How can a nanobody hold a surface that is greasy and charged at once? On this target, a bacterial cytoplasmic protein, the site combines a helix (R77, D81, M84, N85, M88, K89, D92) with strands (D98 to A102, and M104 to M106). Its methionines and isoleucines invite nonpolar packing, while its aspartates want a positive charge or a hydrogen bond, and R77, K89 and R95 add positive charge nearby. A binder must satisfy both characters without crowding either.

Nothing here was measured at the bench: the structures are computed, and every effect on binding is a prediction.

Target sequence: MKGPWTSSGVETFKVVVGTGVIKLFIPECRSLKEKRAVIRRVISRVRHGFNVSMAEVGENDAWKRCTLGFAIVGNDRGHIDATMNAVMKCVDSLRLADIIDAKMEMINLSVIGGDQYLQEGKFDES
Starting nanobody: QVQLQESGGGLVQAGGSLRLSCAKSGRGSWVLGWGWFRQAPGKEREFVAAIRWGGGRTNYADSVKGRFTILRDKGMNTAYLQMNSLEPEDTAVYYCAAVVVLFSGGGRQLFWGQGTQVTVSS

This is the structural model for those sequences.
Amino acid sequence: MKGPWTSSGVETFKVVVGTGVIKLFIPECRSLKEKRAVIRRVISRVRHGFNVSMAEVGENDAWKRCTLGFAIVGNDRGHIDATMNAVMKCVDSLRLADIIDAKMEMINLSVIGGDQYLQEGKFDES
Amino acid sequence: QVQLQESGGGLVQAGGSLRLSCAKSGRGSWVLGWGWFRQAPGKEREFVAAIRWGGGRTNYADSVKGRFTILRDKGMNTAYLQMNSLEPEDTAVYYCAAVVVLFSGGGRQLFWGQGTQVTVSS
Repeated sequence: MKGPWTSSGVETFKVVVGTGVIKLFIPECRSLKEKRAVIRRVISRVRHGFNVSMAEVGENDAWKRCTLGFAIVGNDRGHIDATMNAVMKCVDSLRLADIIDAKMEMINLSVIGGDQYLQEGKFDES
Repeated sequence: QVQLQESGGGLVQAGGSLRLSCAKSGRGSWVLGWGWFRQAPGKEREFVAAIRWGGGRTNYADSVKGRFTILRDKGMNTAYLQMNSLEPEDTAVYYCAAVVVLFSGGGRQLFWGQGTQVTVSS
């Protein structure tokens, strides 16, 4: 079996970002200190299991509510989809907070540059 | 995309039991909550039961409290309606509903199944 380059081609790839916000309700919480402890534990467990950026982004003054933001980068929408699902399952399975709302998005980034500039030759002042 | 399919309907004698199931298909989504509704001939569709959030908070119509139980599985792709002590007045088409977040974009959206007939004879 030959390697991935059988015709001397240039490999291209996409960048996919899965991102969103998750609203949490923390029924047993009685103080902002207790809320921070719950939130740190949730974030720690998610980051231990997944390559994800996650932080509290809203409802900082509420004892029983929190809004978490997150982002996951990769090169395959299917993998990002599966990872987002696994993160949601992780948060839910901890039983530390209830997921009461969410808003999600996937963003595709085009490959920057490439052979179009090299092939056109006349694109130079735009 | 997201599709819901009910099953488990049928004919049952008064006093009997049935369990309805609702299966969600389609990837790239998270279910925030499930609901069951019903519509008898000539009547408006009415709320029966809901189970919301990861903590499993439930809510029931007064007419079914104590007799019906809404359940969901841990995989978050299936909901159930356990119906006990059935009465002829429970005869209806039962619809499942799910409030879903799509990973591809947007906030919560509501999806409906196609319905399953439940007939309770005296």

Residues are numbered sequentially along each chain. In the starting model, binder W30 and L32 (CDR1), W53 (CDR2), and V101 and F103 (CDR3) supply nonpolar packing. Binder R108 (CDR3) forms a salt bridge with target D101, and backbone hydrogen bonds from G28, G54, G55, F103 and G106 add to the hold. This nanobody is the first template. Each trial alters the current template, which is replaced only when a change is predicted to improve it.

Problem: Trial 1 combines L32->R in CDR1 with L102->F in CDR3. If the binder carried both, would its binding to the target get stronger?

Solution: No, it would weaken instead, and by a large predicted margin; the template stays. L32 packs against target D101, and L102 only grazes M104. With both substitutions the model settles on no dependable pose, so there are no new contacts to read. An arginine near an aspartate could look attractive, so simple charge matching does not explain the loss, and the pair leaves the blame undivided.

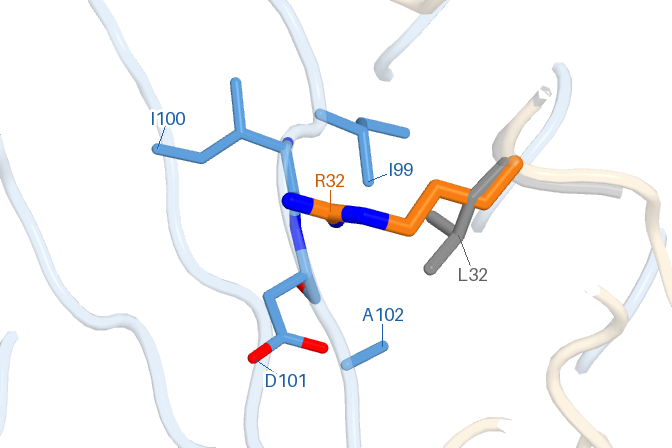
L32->R with target residues I99, I100, D101 and A102 (blue), the old side chain in gray and the new one in orange, laid onto the earlier design's pose. Only one of the repeated predictions is pictured each time, with dashes for its possible hydrogen bonds; a bond that most other predictions lack is treated as absent in the text.

Problem: Trial 2 changes two neighbors in CDR2, W53->M and G54->I. Any binding benefit from the pair?

Solution: None. It's a liability, with predicted binding far weaker, and the template is kept. W53 packs on target I100, while the backbone of G54 hydrogen-bonds to R95. The variant's placement is too uncertain to show what replaces these contacts. One inference is that a bulky, nonpolar isoleucine suits poorly a spot beside charged R95, though the loss of the tryptophan may matter as much.

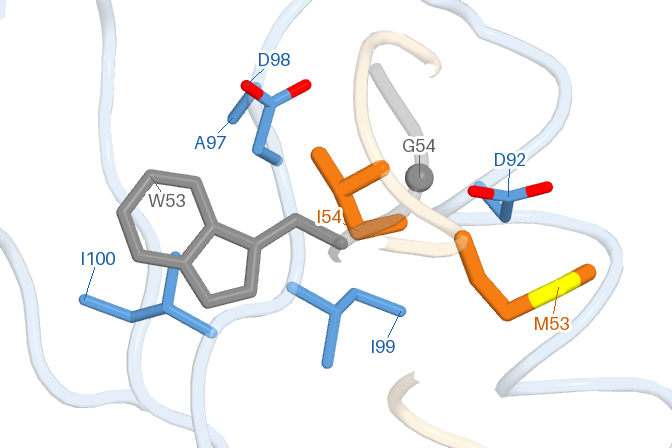
W53->M and G54->I near target residues D92, A97, D98, I99 and I100, laid onto the earlier design's pose.

Problem: Trial 3 makes one substitution in CDR3, R108->Y. How's binding affected by it?

Solution: Negatively, to a plain degree in the prediction, so the template is unchanged. R108 both packs on target D101 and forms a salt bridge with it. Y108 still packs there and gains a hydrogen bond to D101, but a neutral side chain cannot replace the charge pairing, which is the likely reason for the loss. Backbone hydrogen bonds also shift: G54 and G105 gain one each, while G55 and G106 lose theirs.

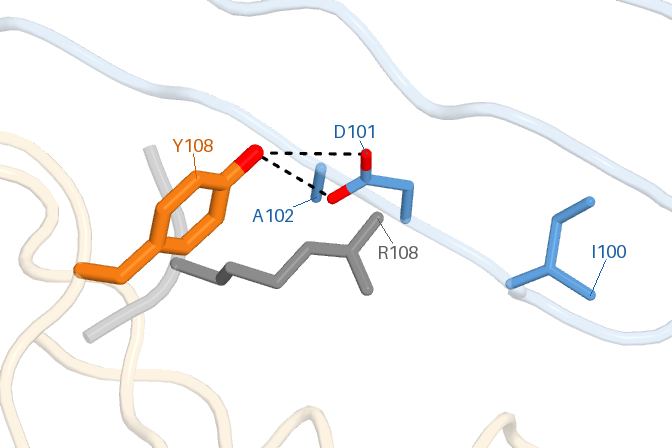
R108->Y beside target residues I100, D101 and A102.

Problem: Trial 4 replaces one CDR2 aromatic with another, W53->F. Indicate whether it raises, lowers, or preserves binding to the target.

Solution: Preserves it, by prediction; with no gain, the template keeps W53. The tryptophan packs on target I100, and so does the phenylalanine. Both side chains are aromatic and largely nonpolar, which probably explains the even result. The backbone hydrogen bond between G106 and M104 disappears from the model, at no visible cost.

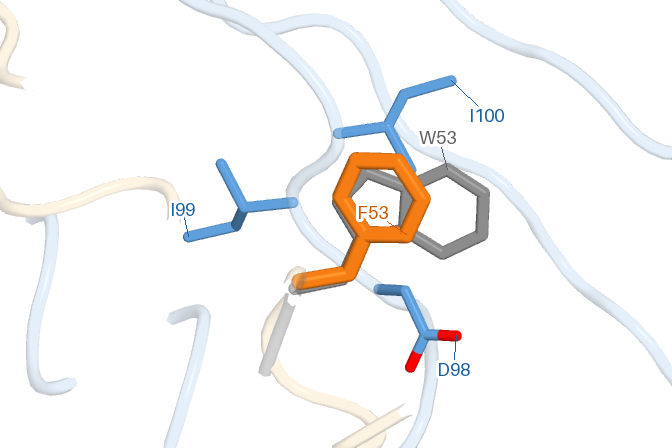
W53->F near target residues D98, I99 and I100.

Problem: Trial 5 places a longer, polar side chain in CDR3, G105->Q. If the binder carried it, would its binding to the target get stronger?

Solution: No, it is predicted to weaken severely, and the template stands. G105 makes only slight contact with target M104 and E105, so little direct contact is at stake. Yet the model finds no trustworthy pose for the variant. Glycine has no side chain, so a likely inference is that this tight stretch has no room for glutamine.

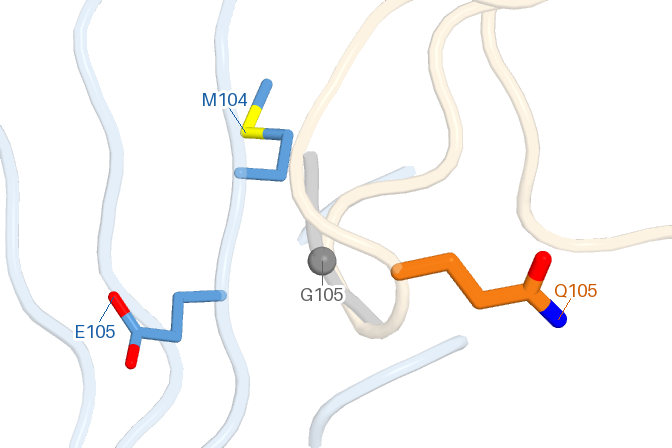
G105->Q near target residues M104 and E105, laid onto the earlier design's pose.

Problem: Trial 6 pairs two CDR3 substitutions, F103->Y and G106->L. Any binding benefit from them?

Solution: None. The pair is a liability, predicted to bind plainly worse, and the template is retained. F103 packs on target D81, M84, N85, M88 and M104. Y103 keeps only M84 and M104 from that list, though it adds a hydrogen bond to N85. L106 finds no steady partner, and the backbone hydrogen bond of G106 to M104 is gone. Elsewhere, G28 loses its bond to D81, and L32 and W53 lose their packing. The likely reason is this wider loss of contact, but the trial cannot say which substitution causes it.

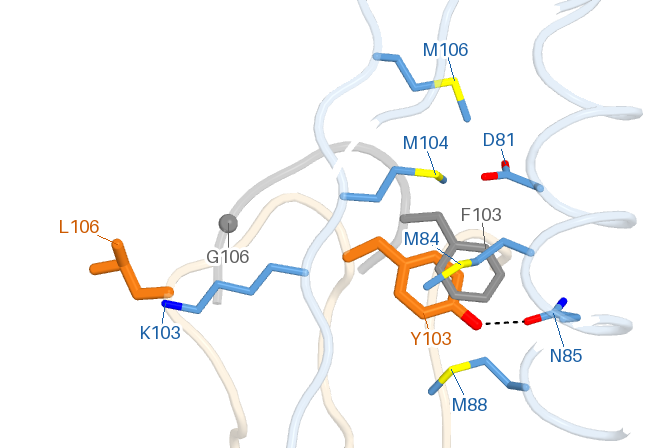
F103->Y and G106->L near target residues D81, M84, N85, M88, K103, M104 and M106.

Problem: Trial 7 adds a small hydroxyl-bearing side chain in CDR2, G55->S. How's binding affected by it?

Solution: Positively. Predicted binding is plainly better, and the variant becomes the new template, so S55 is carried forward. The contacts do not explain why: the backbone hydrogen bond of G55 to target D98 is lost, S55 merely brushes D98, and W53 no longer packs on I100. As the only substitution, G55->S does own the predicted gain, even with its cause unclear.

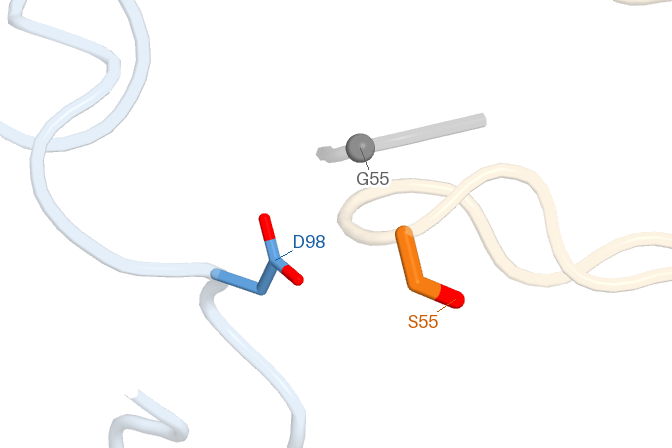
G55->S beside target residue D98.

Problem: Trial 8 alters CDR3 at two places, L102->M and R108->T. Indicate whether the pair raises, lowers, or preserves binding to the target.

Solution: Lowers it, with a large predicted drop, so the template remains the one with S55. M102 touches target M104 as lightly as L102 did. At 108, the salt bridge with D101 gives way to two hydrogen bonds from threonine, one to D101 and one to the backbone of A102. The lost positive charge is the likelier culprit, in keeping with R108->Y, but this pair alone does not prove it.

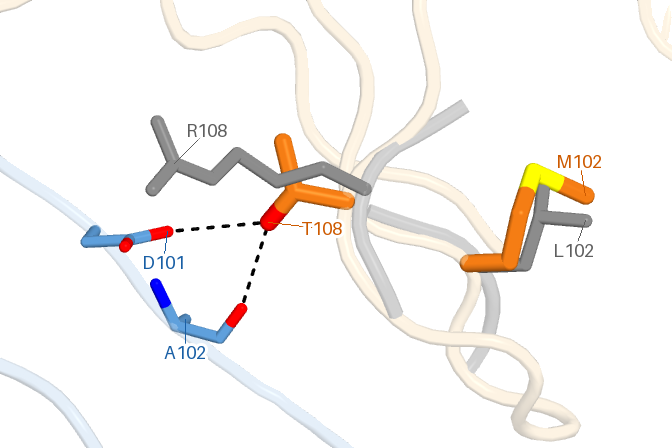
L102->M and R108->T near target residues D101 and A102.

Problem: Trial 9 joins S29->F in CDR1 with F103->Y in CDR3. If the binder carried both, would its binding to the target get stronger?

Solution: Yes, it would get plainly stronger, by prediction, and both substitutions enter the new template. Position 29 only skims target N85, before and after. F103 had packed on D81, M84, N85, M88 and M104; Y103 keeps M84, N85 and M104 and adds a hydrogen bond to N85. That polar contact may help, but it also appeared when F103->Y came with G106->L and binding was predicted to fall. The credit therefore belongs to the pair.

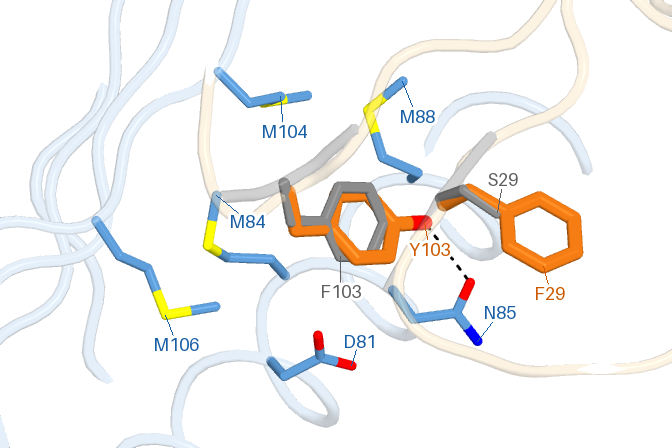
S29->F and F103->Y near target residues D81, M84, N85, M88, M104 and M106.

Problem: Trial 10 tests L102->M in CDR3 by itself. Any binding benefit from it?

Solution: No benefit, no harm, according to the prediction, and the template keeps L102. Leucine and methionine each make only faint contact with target M104. They are similar in size and both nonpolar, so an even result is unsurprising. It also suggests that R108->T, rather than L102->M, drove the earlier pair's loss, though that pair sat on an earlier template.

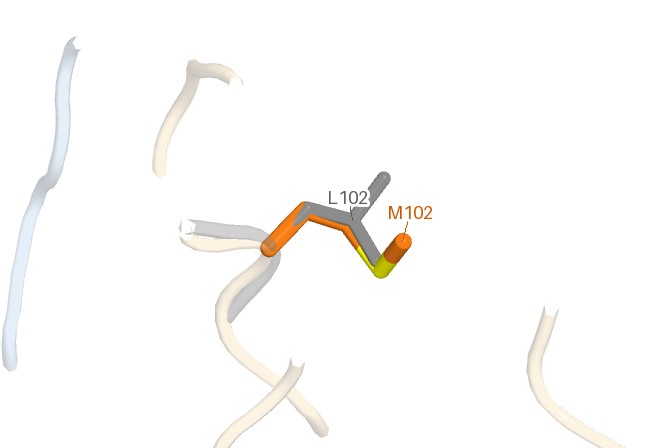
L102->M, with no target residue close enough to be drawn.

Problem: Trial 11 combines G28->R in CDR1 with S104->V in CDR3. How's binding affected by the two?

Solution: Negatively, and by a large predicted margin; neither is adopted. G28 had lightly touched target D81, and R28 now packs on it and forms a salt bridge. S104 had skimmed R77, E105 and M106, and V104 packs on M106. L32, however, loses its packing on D101. These contacts look mostly richer, so they do not explain the drop, and nothing separates the two substitutions.

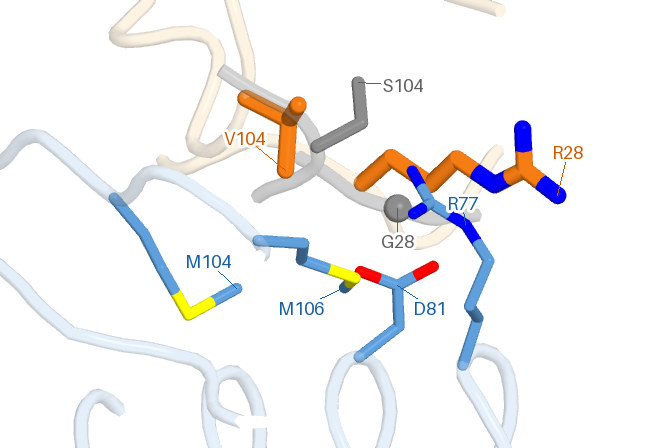
G28->R and S104->V near target residues R77, D81, M104 and M106.

Problem: Trial 12 puts a large aromatic in CDR3, S104->F. Indicate whether it raises, lowers, or preserves binding to the target.

Solution: Lowers it, far below the template by prediction, so S104 stays. F104 packs on target R77, D81, M104 and M106, where serine had only light contact. The neighborhood pays: Y103 loses its packing on N85 and M104, though it gains M88, and L32 moves from D101 to I100. A plausible inference is that the bulky ring displaces better-placed neighbors.

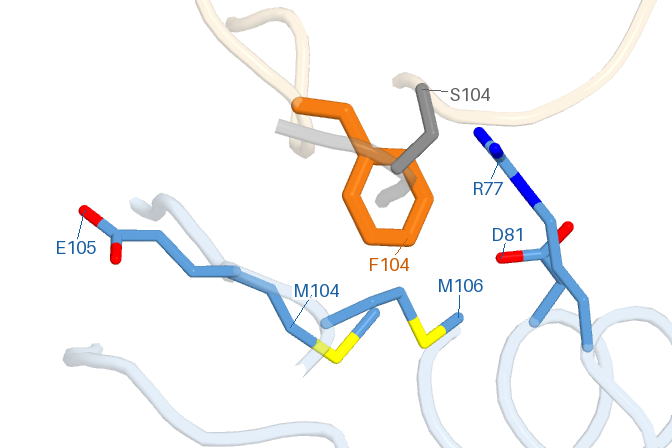
S104->F near target residues R77, D81, M104, E105 and M106.

Problem: Trial 13 changes CDR1 and CDR2 together, G28->Y and W53->N. If the binder carried both, would its binding to the target get stronger?

Solution: No, it would weaken instead, with a large predicted loss, and the template is unchanged. G28 grazes target D81 and W53 grazes D92; neither Y28 nor N53 keeps a steady contact. F29 gains packing on M84, N85 and M88, while Y103 loses N85. Swapping an aromatic for small, polar asparagine may contribute, but the pair hides each share.

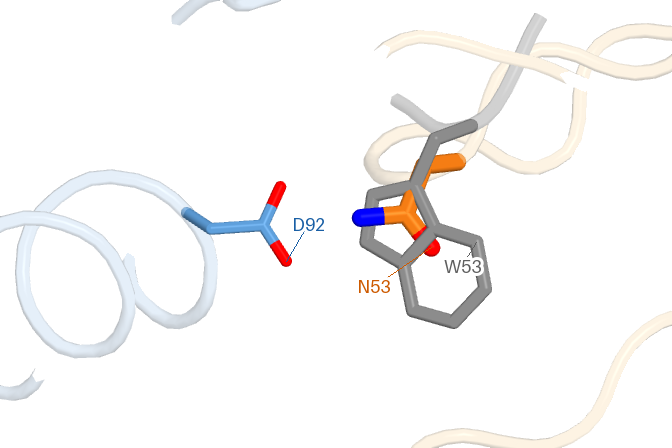
W53->N beside target residue D92.

Problem: Trial 14 joins W34->M in CDR1 with G54->S in CDR2. Any binding benefit from the pair?

Solution: Yes, a predicted benefit of plain size, and both substitutions join the new template. Position 34 has no steady target contact with either residue. G54 had only brushed D92, R95 and D98. S54 hydrogen-bonds to D92 and to the backbone of I99, and packs on D98 and I99, while S55 now packs on D98 too. A small polar side chain plausibly suits this acidic edge, but W34->M could also contribute.

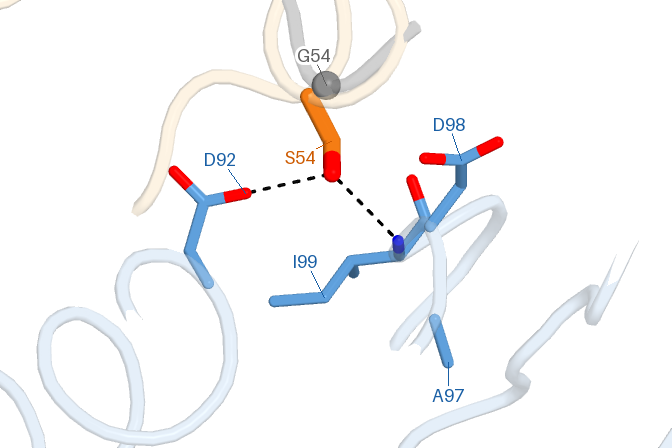
G54->S near target residues D92, A97, D98 and I99.

Problem: Trial 15 introduces two tyrosines, L32->Y in CDR1 and S54->Y in CDR2. How's binding affected by them?

Solution: Negatively, and strongly so in the prediction; the template keeps L32 and S54. Y32 packs on target D101 just as leucine did. Y54 packs on D92 but loses both hydrogen bonds of S54 and its packing on D98 and I99. W30 gives up K89 and D92 for D101 and A102. The larger side chain at 54 probably disturbs a good fit, though Y32 is not cleared.

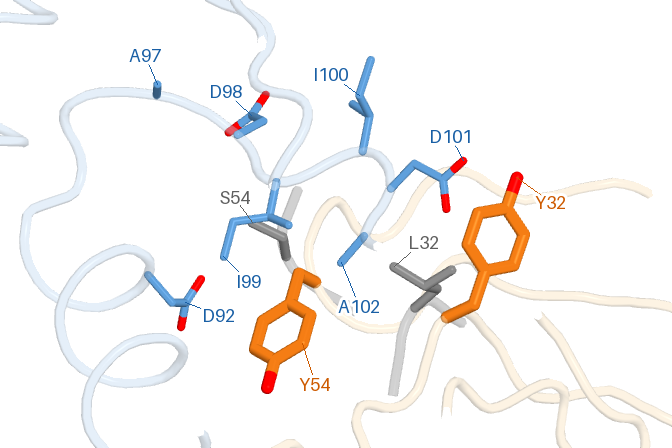
L32->Y and S54->Y near target residues D92, A97, D98, I99, I100, D101 and A102.

Problem: Trial 16 adds a negative charge in CDR3, S104->D. Indicate whether it raises, lowers, or preserves binding to the target.

Solution: Preserves it, by prediction, and the template keeps S104. Serine and aspartate alike make only light contact with target R77, M104, E105 and M106. Attraction to R77 and repulsion from E105 may roughly cancel.

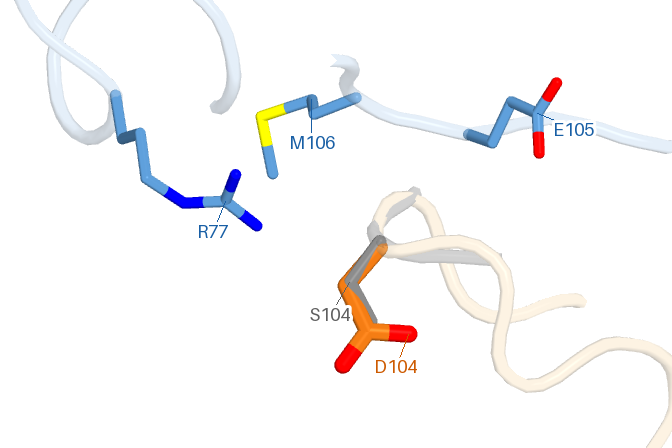
S104->D near target residues R77, E105 and M106.

Problem: Trial 17 exchanges one positive residue for another in CDR2, R52->K. If the binder carried it, would its binding to the target get stronger?

Solution: No, binding would stay about the same, by prediction, and R52 remains. Arginine barely reaches target I100, and lysine has no steady contact. With the charge kept and so little contact to lose, a level result makes sense.

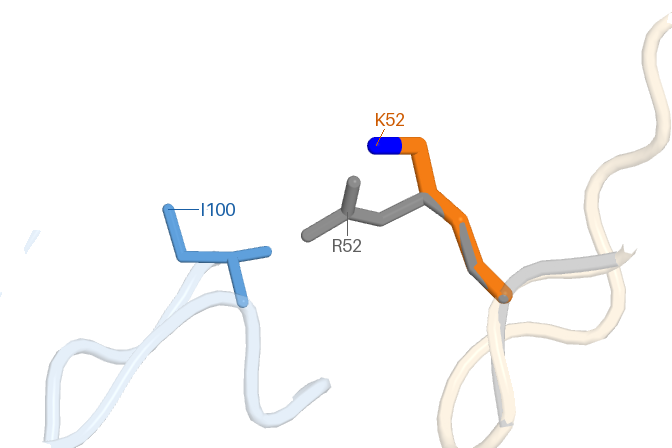
R52->K beside target residue I100.

The best design overall is the template formed in trial 14, carrying S29->F, W34->M, G54->S, G55->S and F103->Y. Its binding is predicted to be far stronger than the starting nanobody's.

Final nanobody: QVQLQESGGGLVQAGGSLRLSCAKSGRGFWVLGMGWFRQAPGKEREFVAAIRWSSGRTNYADSVKGRFTILRDKGMNTAYLQMNSLEPEDTAVYYCAAVVVLYSGGGRQLFWGQGTQVTVSS

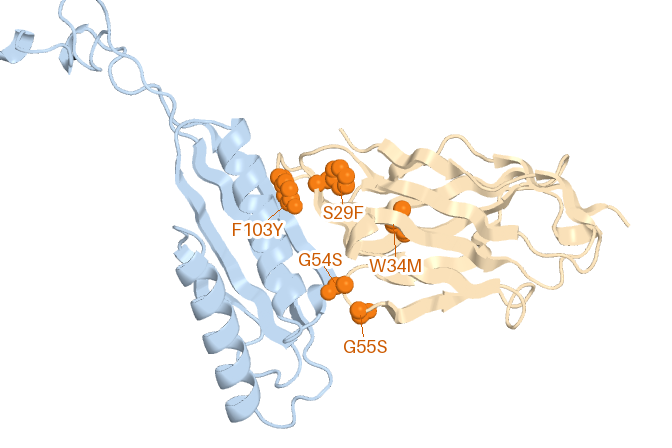
The whole final complex, with the target in pale blue, the binder in pale orange and the side chains that differ from the start as orange spheres.

What does this target want from a binder? The predictions favor nonpolar side chains over its greasy patches: W30 across M88, K89, D92 and I99, and V101 on A102 and M104, neither of which was varied. L32 packs on D101, and both replacements tried there, arginine and tyrosine, sat in losing pairs. Position 103 favors an aromatic, and tyrosine can also hydrogen-bond to N85, though its benefit was seen only alongside F29.

Opposite D101, keep a positive charge: R108 outperforms tyrosine in the predictions, and probably threonine. Facing D92, D98 and I99, choose small polar side chains. S55 is supported on its own, S54 only together with M34, while isoleucine and tyrosine at 54 both appeared in losing pairs. At 53, phenylalanine matches tryptophan; methionine and asparagine fell in pairs that leave their own effects open.

Avoid bulk at 104 and 105, where phenylalanine and glutamine respectively are each predicted to be costly alone. Treat leucine at 106 and larger residues at 28 with caution, since they were tested only in losing pairs. Above all, do not simply count contacts: several variants gained them and were still predicted to bind worse.